Designing a minibinder for a Streptomyces recombinase family protein

The target was a recombinase family protein from an unclassified Streptomyces. Its binding site spanned two helical stretches and the loops beside them.

Target sequence: MQMRDECGQLELKPLLYGYMRVLSQMSEEEVRGVHARMEAYAQREGYVLASVFHEYAPETQWAFTELVDVVKRSAAHRVVVPALRDLGLSVPLQNALIVHLECVGGAHVVGLDEL

Starting binder, 76 residues: SESKEEVARELKKIARQIQEALKNGDEKKAERLEFKLADVAEKNGFNLAKVIVALLYAEKYYGDDEYFFKLLLAAQ

Predicted complex (target, then binder):
């Protein structure tokens, strides 16, 4: 949602994208809870949460490749995840994917569990 | 010393093992294999981020094995 200033001009906030693994044991309420935390983060930091990518198949990470494509096109400033382990189970893989997102679009990755 | 092709095949083999571990819900095994993937890539002069991207896109767009090698070497 875009806000207007007093002169009626559209104030453009930077875009934020979310990415999360959706595990089979997670309820819809838990997923909504994560979305609410991402939205609260966006509001607090001055971002528009444009969408949240859901990874149902961590073995392929195709939702991550869709996130990369969007970051390339949108010049997004930031990506938020519930935890860095949503990107990869090990620090080397987490760092590899963080570096890739930074390289393709300058997007900084934030884990909500680190706040 | 292994050729780049031999290393790329080993990287793909480890990636398939990670995928199988994740399908089985074995996160401890998947994590150990992720460390092994990183170690093999680093010791053989491959950038891990480029390896991961090549693995993801080769499987997504091309049904994988043959194209992974091409993508990885082109990215180096």
């Amino acid at each position: 949602m875009q806000m207007r200033d007093e002169c009626g001009q559209l104030e453009l906030k930077p875009l934020l994208y979310g990415y999360m693994r959706v595990l089979s044991q997670m309820s819809e309420e838990e997923v909504r809870g994560v979305h609410a935390r991402m939205e609260a983060y966006a509001q607090r930091e001055g971002y528009v949460l444009a969408s949240v990518f859901h990874e149902y198949a961590p073995e392929t990470q195709w939702a991550f490749t869709e996130l990369v494509d969007v970051v390339k096109r949108s010049a997004a400033h930031r990506v938020v995840v519930p935890a860095l382990r949503d990107l990869g189970l090990s620090v080397p893989l987490q760092n590899a994917l963080i570096v890739h997102l930074e390289c393709v679009g300058g997007a900084h990755v934030v884990g909500l569990d680190e706040l | 010393s292994e050729s780049k092709e031999e290393v790329a095949r080993e990287l793909k083999k480890i990636a398939r093992q990670i995928q199988e571990a994740l399908k089985n819900g074995d996160e401890k095994k998947a994590e150990r294999l992720e460390f092994k993937l990183a170690d093999v890539a680093e010791k053989n002069g491959f950038n891990l981020a480029k390896v991961i991207v090549a693995l993801l896109y080769a499987e997504k767009y091309y049904g994988d094995d043959e194209y992974f090698f091409k993508l990885l070497l082109a990215a180096q």

On the target, one side of the site ran from the Glu59 loop to Trp62, Thr65 and Glu66. The other included Arg85, the Leu89 and Ser90 loop, and a hydrophobic surface formed by Pro92, Leu93, Ala96 and Leu97. All structures and outcomes here were model predictions, and none was tested experimentally.

The first candidate was Q19N+E34M+Y61H. Binder Gln19 had hydrogen-bonded to the backbone of target Glu59, binder Glu34 had bonded to the target's Leu89 and Ser90 loop, and binder Tyr61 had grazed target Asp69. It ranked far lower than the start. No reliable pose emerged, possibly because methionine cannot replace a carboxylate's hydrogen bonds and asparagine has less reach than glutamine.

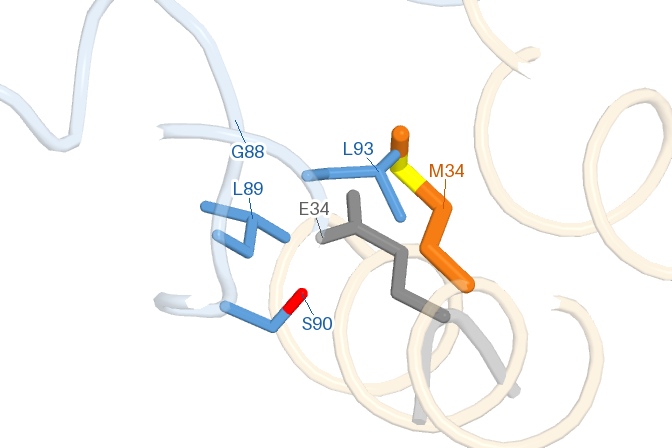
E34M overlaid on the earlier pose near target Leu89 and Ser90, with the old side chain gray, the new one orange and target residues blue. Throughout, dashed lines are the polar contacts of just the one model drawn; the discussion ignores those that don't recur across predictions.

In E31D+L37V+Y57L+K60E, the first three original residues had met target Leu89, Leu93 (faintly) and Thr65, respectively. Binder Lys60 had touched target Trp62, hydrogen-bonded to Thr65 and formed a salt bridge with Glu66. The set was expected to reduce affinity sharply. The binding mode was uncertain, but an acid facing target Glu66 was a plausible liability.

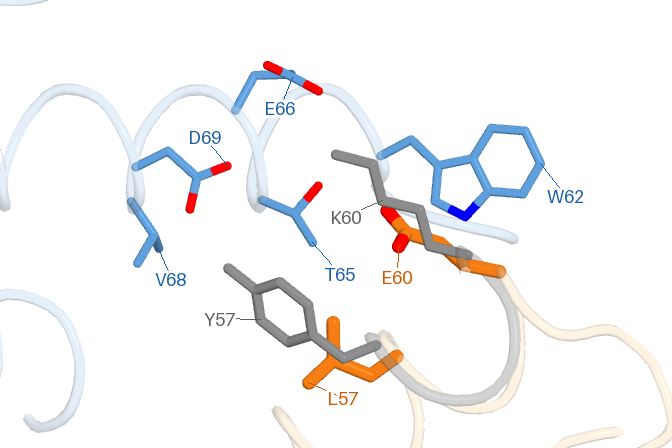
K60E and Y57L overlaid on the earlier pose near target Trp62, Thr65 and Glu66.

L22F+L48V+L56I replaced the leucines lying against target Glu59, against Pro92 and Ala96, and against Thr65. It ranked about level with the start, which was retained. Binder Phe22 also reached target Pro58 and Leu89, while binder Val48 and Ile56 made only glancing contact. Binder Tyr57 gained a hydrogen bond to target His100, but Gln19 and Glu27 lost their polar links to the target, so gains and losses may have cancelled.

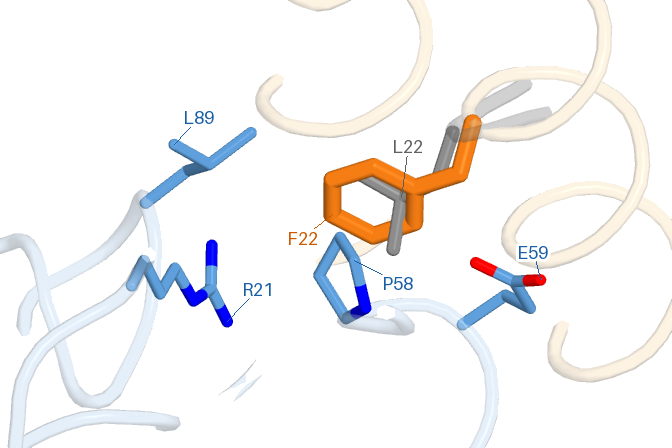
L22F beside target Pro58, Glu59 and Leu89.

Next came K23I+E31N+E59R+K60R. Binder Lys23 had rested on target Glu59, binder Glu31 on target Leu89, and binder Glu59 lightly on target Thr60, while Lys60 held the bridge to target Glu66. This candidate ranked much lower. Binder Arg60 kept the lysine's contacts and added a bridge to target Asp69, so the cost more likely lay elsewhere, perhaps in the binder's loosened Asn31 or its lost Gln19 hydrogen bond.

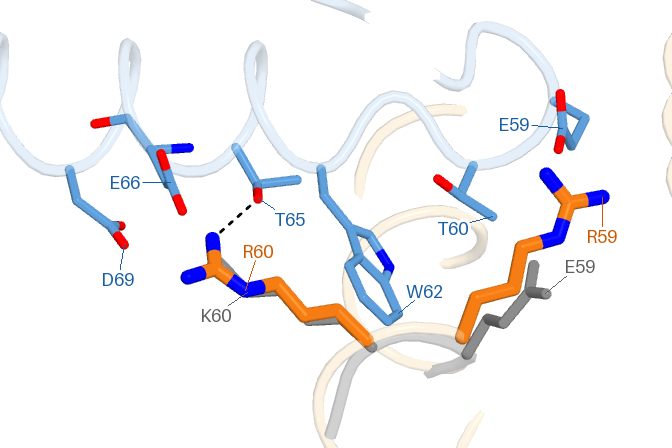
K60R and E59R near target Thr60, Trp62, Glu66 and Asp69.

L22V+E27I+L56M+K60E altered binder Glu27, which had paired with target Arg85 and touched Leu89, along with the residues facing target Glu59, Thr65 and Glu66. Predicted affinity fell steeply. Binder Val22 and Met56 made broader contact, but Ile27 could form no salt bridge and Glu60 retained only target Trp62. Extra packing apparently did not repay the lost polar interactions.

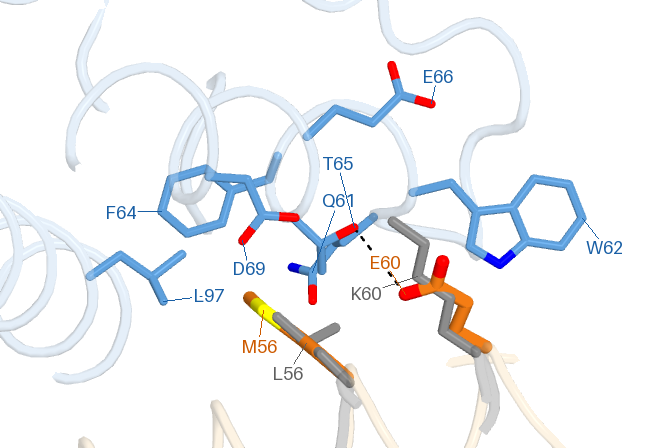
L56M and K60E near target Gln61, Trp62, Phe64 and Glu66.

In K23G+E31W+E34Y+I52F, binder Lys23 and Glu31 had contacted target Glu59 and Leu89, Glu34 had bonded to the target loop, and Ile52 had sat against target Leu93 and Leu97. The candidate ranked far below the start. It could not be placed with confidence; three new aromatic rings may have crowded the site while removing the carboxylate that held the loop.

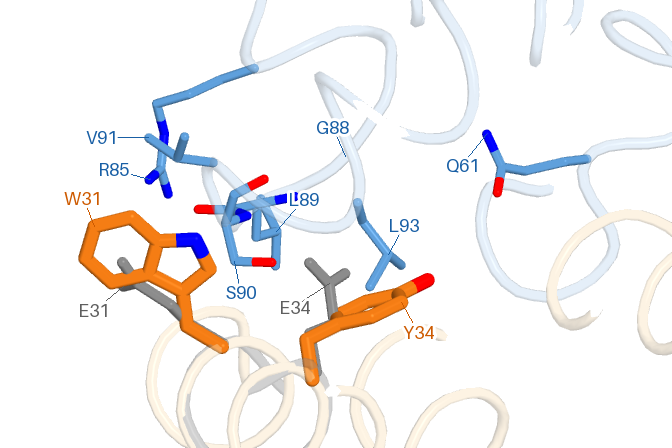
E34Y and E31W overlaid on the earlier pose near target Arg85, Leu89 and Ser90.

Q19M+L56F+E59Y changed the residues that had bonded to the target Glu59 backbone, touched Thr65 and brushed Thr60. It ranked lower. Binder Phe56 spread across target Gln61, Phe64, Thr65 and Leu97, but binder Met19 lost the hydrogen bond and Tyr59 found no lasting partner. Again, added hydrophobic contact seemed a poor trade for a polar one.

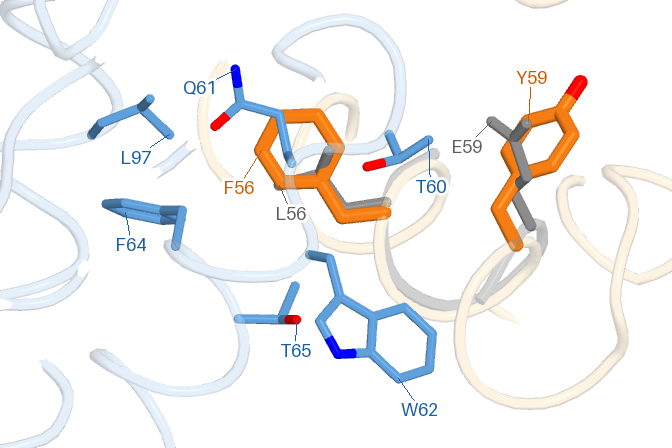
L56F and E59Y near target Thr60, Gln61, Phe64 and Leu97.

E27Y+E59D+K60R+Y62D replaced the salt-bridge partners of target Arg85 and Glu66, the glutamate skimming target Thr60, and a loop tyrosine with no stable contact. It was expected to enhance affinity and became the best design so far, with all four replacements carried forward. Binder Asp59 hydrogen-bonded to target Trp62, binder Tyr27 lay on target Leu89, and binder Arg60 kept target Trp62 and Thr65, though neither salt bridge appeared. The shorter acid may have suited the tryptophan, but no replacement was tested alone.

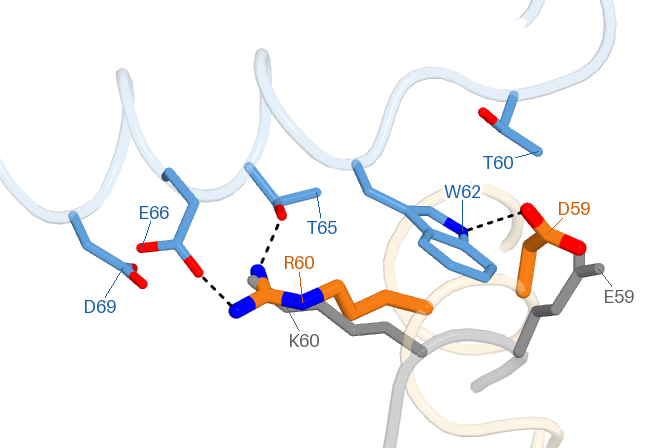
K60R and E59D near target Trp62, Thr65 and Glu66.

On this new background, K23L+F35Q+L48M+D59A changed the lysine on target Glu59, the phenylalanine on Ser90 and Pro92, the leucine on Pro92, and the aspartate bonded to Trp62. It ranked far lower. Binder Gln35 and Met48 only skimmed the target, and Ala59 lost its hydrogen bond. Those losses probably outweighed a new bridge from binder Glu31 to target Arg85.

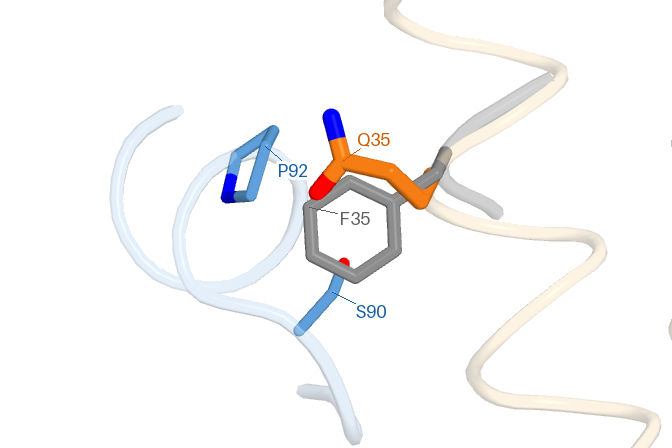
F35Q beside target Ser90 and Pro92.

Before L22N+E31V+L56I, the three residues had covered target Pro58 and Glu59, Leu89, and Gln61 and Phe64, respectively. The set was expected to reduce affinity greatly. No dependable pose was found. Since L56I had appeared in a neutral candidate, suspicion fell more on the binder's polar Asn22 or short, uncharged Val31.

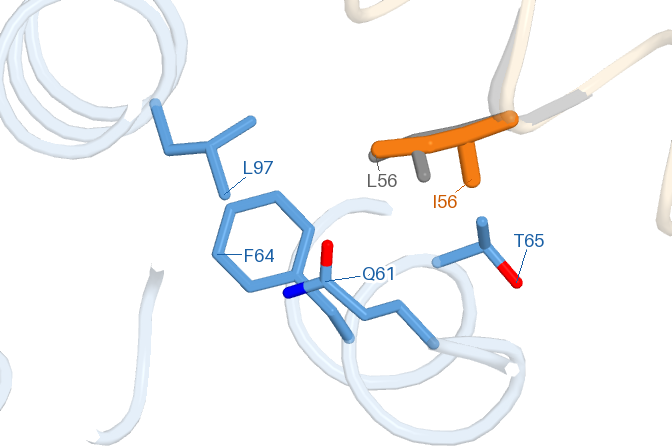
L56I overlaid on the earlier pose near target Gln61 and Phe64.

K23Y+A30R+I52N replaced the lysine against target Glu59, an alanine just reaching Leu89, and the isoleucine on Leu93 and Leu97. It ranked much lower than the best design so far. Its placement was unresolved, though burying a polar amide against two leucines would probably be costly.

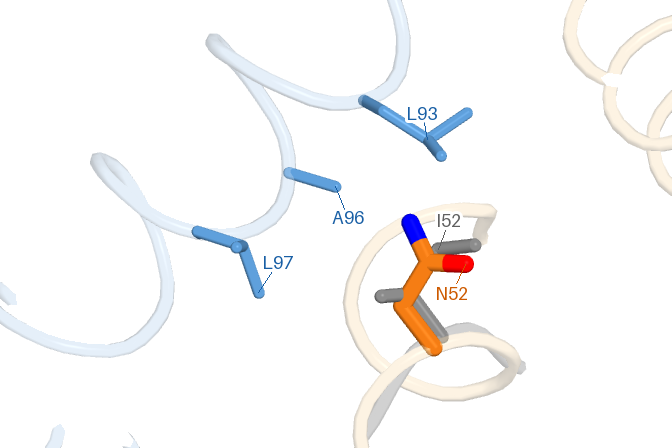
I52N overlaid on the earlier pose near target Leu93, Ala96 and Leu97.

In L22I+E31L+R60K, the outgoing residues had touched target Pro58 and Glu59, Leu89, and Trp62 and Thr65, respectively. This candidate was expected to reduce affinity. All those contacts survived and a few were added, so the contacts did not explain the decline.

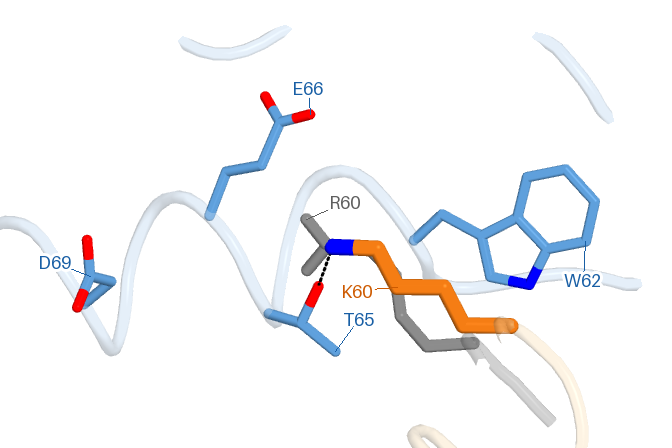
R60K near target Trp62, Thr65 and Glu66.

Y27R+A38S+R60H changed the tyrosine on target Leu89, the alanine on Pro92, and the arginine on Trp62 and Thr65. Its rank dropped sharply. Binder Arg27 sat near the like charge of target Arg85, binder Ser38 scarcely reached target Pro92, and binder His60 touched target Thr65 without a hydrogen bond. Repulsion and lost contact could both have contributed.

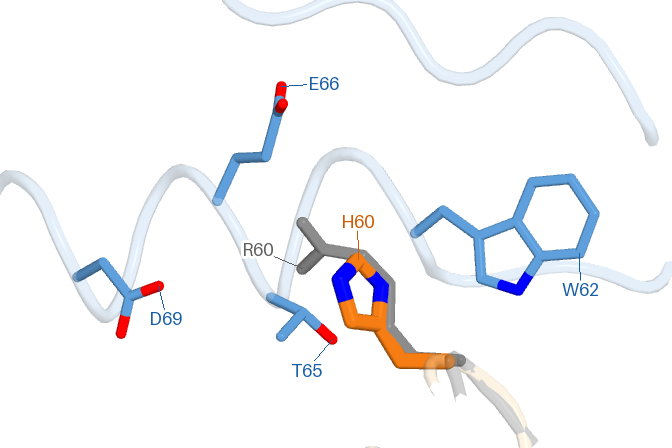
R60H near target Trp62, Thr65 and Glu66.

Y27F+E34R+A49G involved the same tyrosine, the glutamate bonded to target Leu89 and Ser90, and the alanine against target Ala96. It ranked far lower. No trustworthy complex was predicted, as with both earlier candidates that replaced binder Glu34. Arginine donates hydrogen bonds where glutamate accepts them, which likely mismatched the loop.

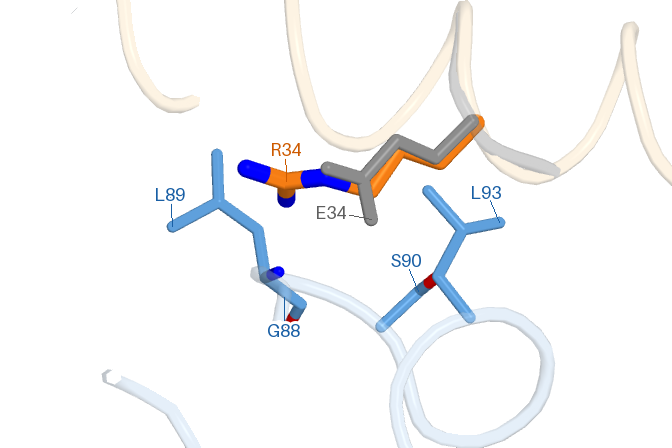
E34R overlaid on the earlier pose near target Leu89, Ser90 and Leu93.

With Y27E+I52V+D59N, the contacts at stake were target Leu89, the Leu93 and Leu97 pair, and Trp62. Predicted affinity was essentially unchanged, and the replacements were not kept. Binder Val52 held both leucines and added target Ala96, suggesting that a smaller branched hydrophobe fitted. Binder Asn59 lost the bond to target Trp62, perhaps offset by bridges from binder Glu27 and Glu31 to target Arg85.

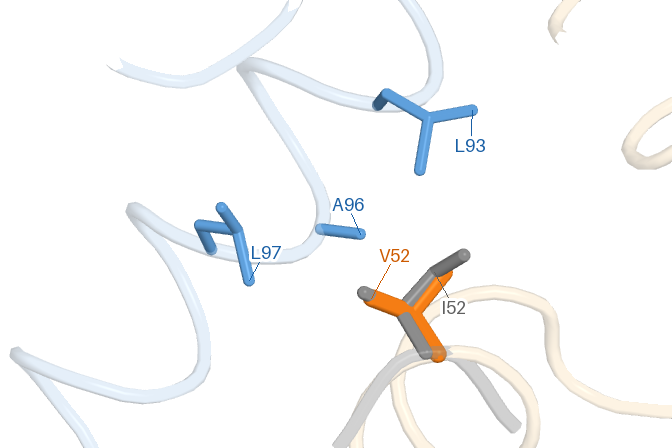
I52V beside target Leu93, Ala96 and Leu97.

A49F+I52H+L56E+D59M reworked the binder's third helix, where these residues had met target Ala96, Leu93 and Leu97, Gln61 and Phe64, and Trp62. A large reduction in affinity was expected. The pose shifted, and binder Tyr27 and Glu31 left target Leu89. Binder Glu56 gained backbone hydrogen bonds but approached the like charge of target Glu55, while binder Gln19 and Met59 lacked the earlier hydrogen bonds. The bulk of binder Phe49 may have forced the movement.

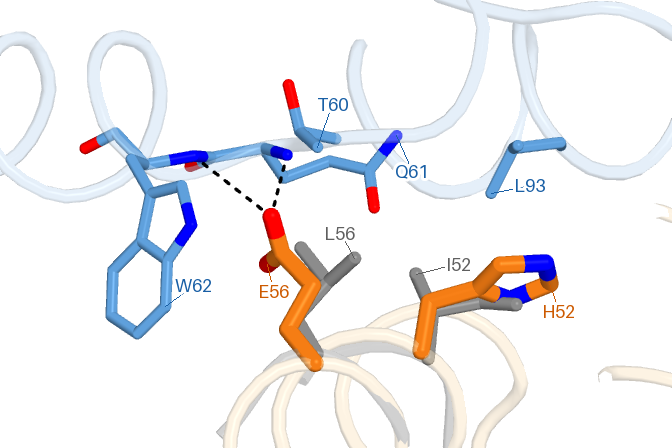
L56E and I52H near target Gln61, Trp62 and Leu93, with the old binder overlaid on the new pose.

In R32K+F35Y+L56I, binder Arg32 had made no persistent contact, Phe35 had covered target Ser90 and Pro92, and binder Leu56 had met target Gln61 and Phe64. The candidate ranked higher, and all three replacements were kept. Binder Tyr35 preserved the ring's contacts, Ile56 retained target Gln61, and binder Glu31 gained a bridge to target Arg85 and contact with Ser90. A better-seated second helix might account for the gain, though no single replacement could be credited.

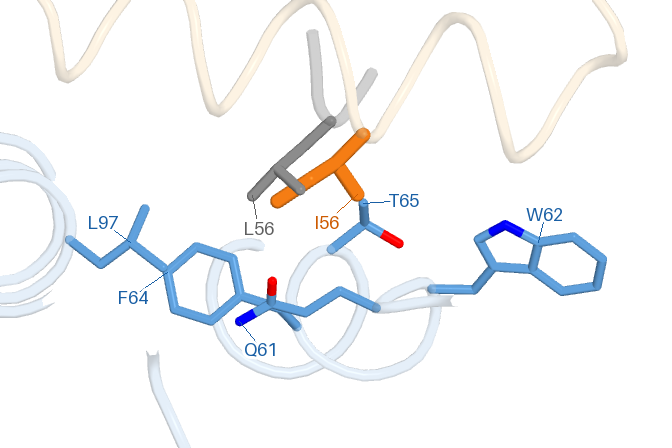
L56I near target Gln61, Phe64 and Thr65.

That candidate was the best overall, ranking above the start with a confidently predicted interface. It carried E27Y+R32K+F35Y+L56I+E59D+K60R+Y62D.

Final sequence: SESKEEVARELKKIARQIQEALKNGDYKKAEKLEYKLADVAEKNGFNLAKVIVALIYADRYDGDDEYFFKLLLAAQ

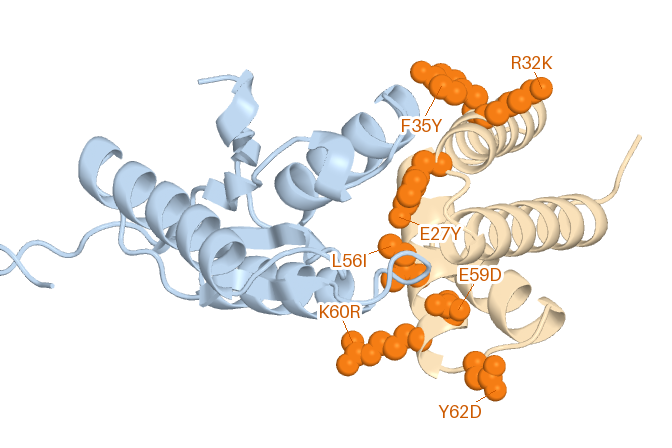
The final complex, with the target pale blue, the binder pale orange and side chains differing from the start as orange spheres.

The predictions favored a hydrophobic center with polar anchors on either side, although every preference was inferred from grouped replacements. In the center, they favored binder Ile52 or Val52 against target Leu93 and Leu97, an aromatic ring at binder position 35 over target Pro92, and retention of the binder's small Ala38 and Ala49. On one flank, binder Glu34 bonded to the target's Leu89 and Ser90 loop, and binder Glu31 paired with target Arg85. On the other, binder Gln19 held the target Glu59 backbone beside a hydrophobic binder residue 22, binder Asp59 bonded to target Trp62, and a long, positive side chain at binder position 60 reached target Thr65 and, in the final model, Glu66.

The predictions disfavored candidates that replaced binder Glu34, made position 52 polar, put an acid or histidine at position 60, or set a positive charge beside target Arg85. Broader packing at binder position 56 did not rescue candidates that had given up polar anchors.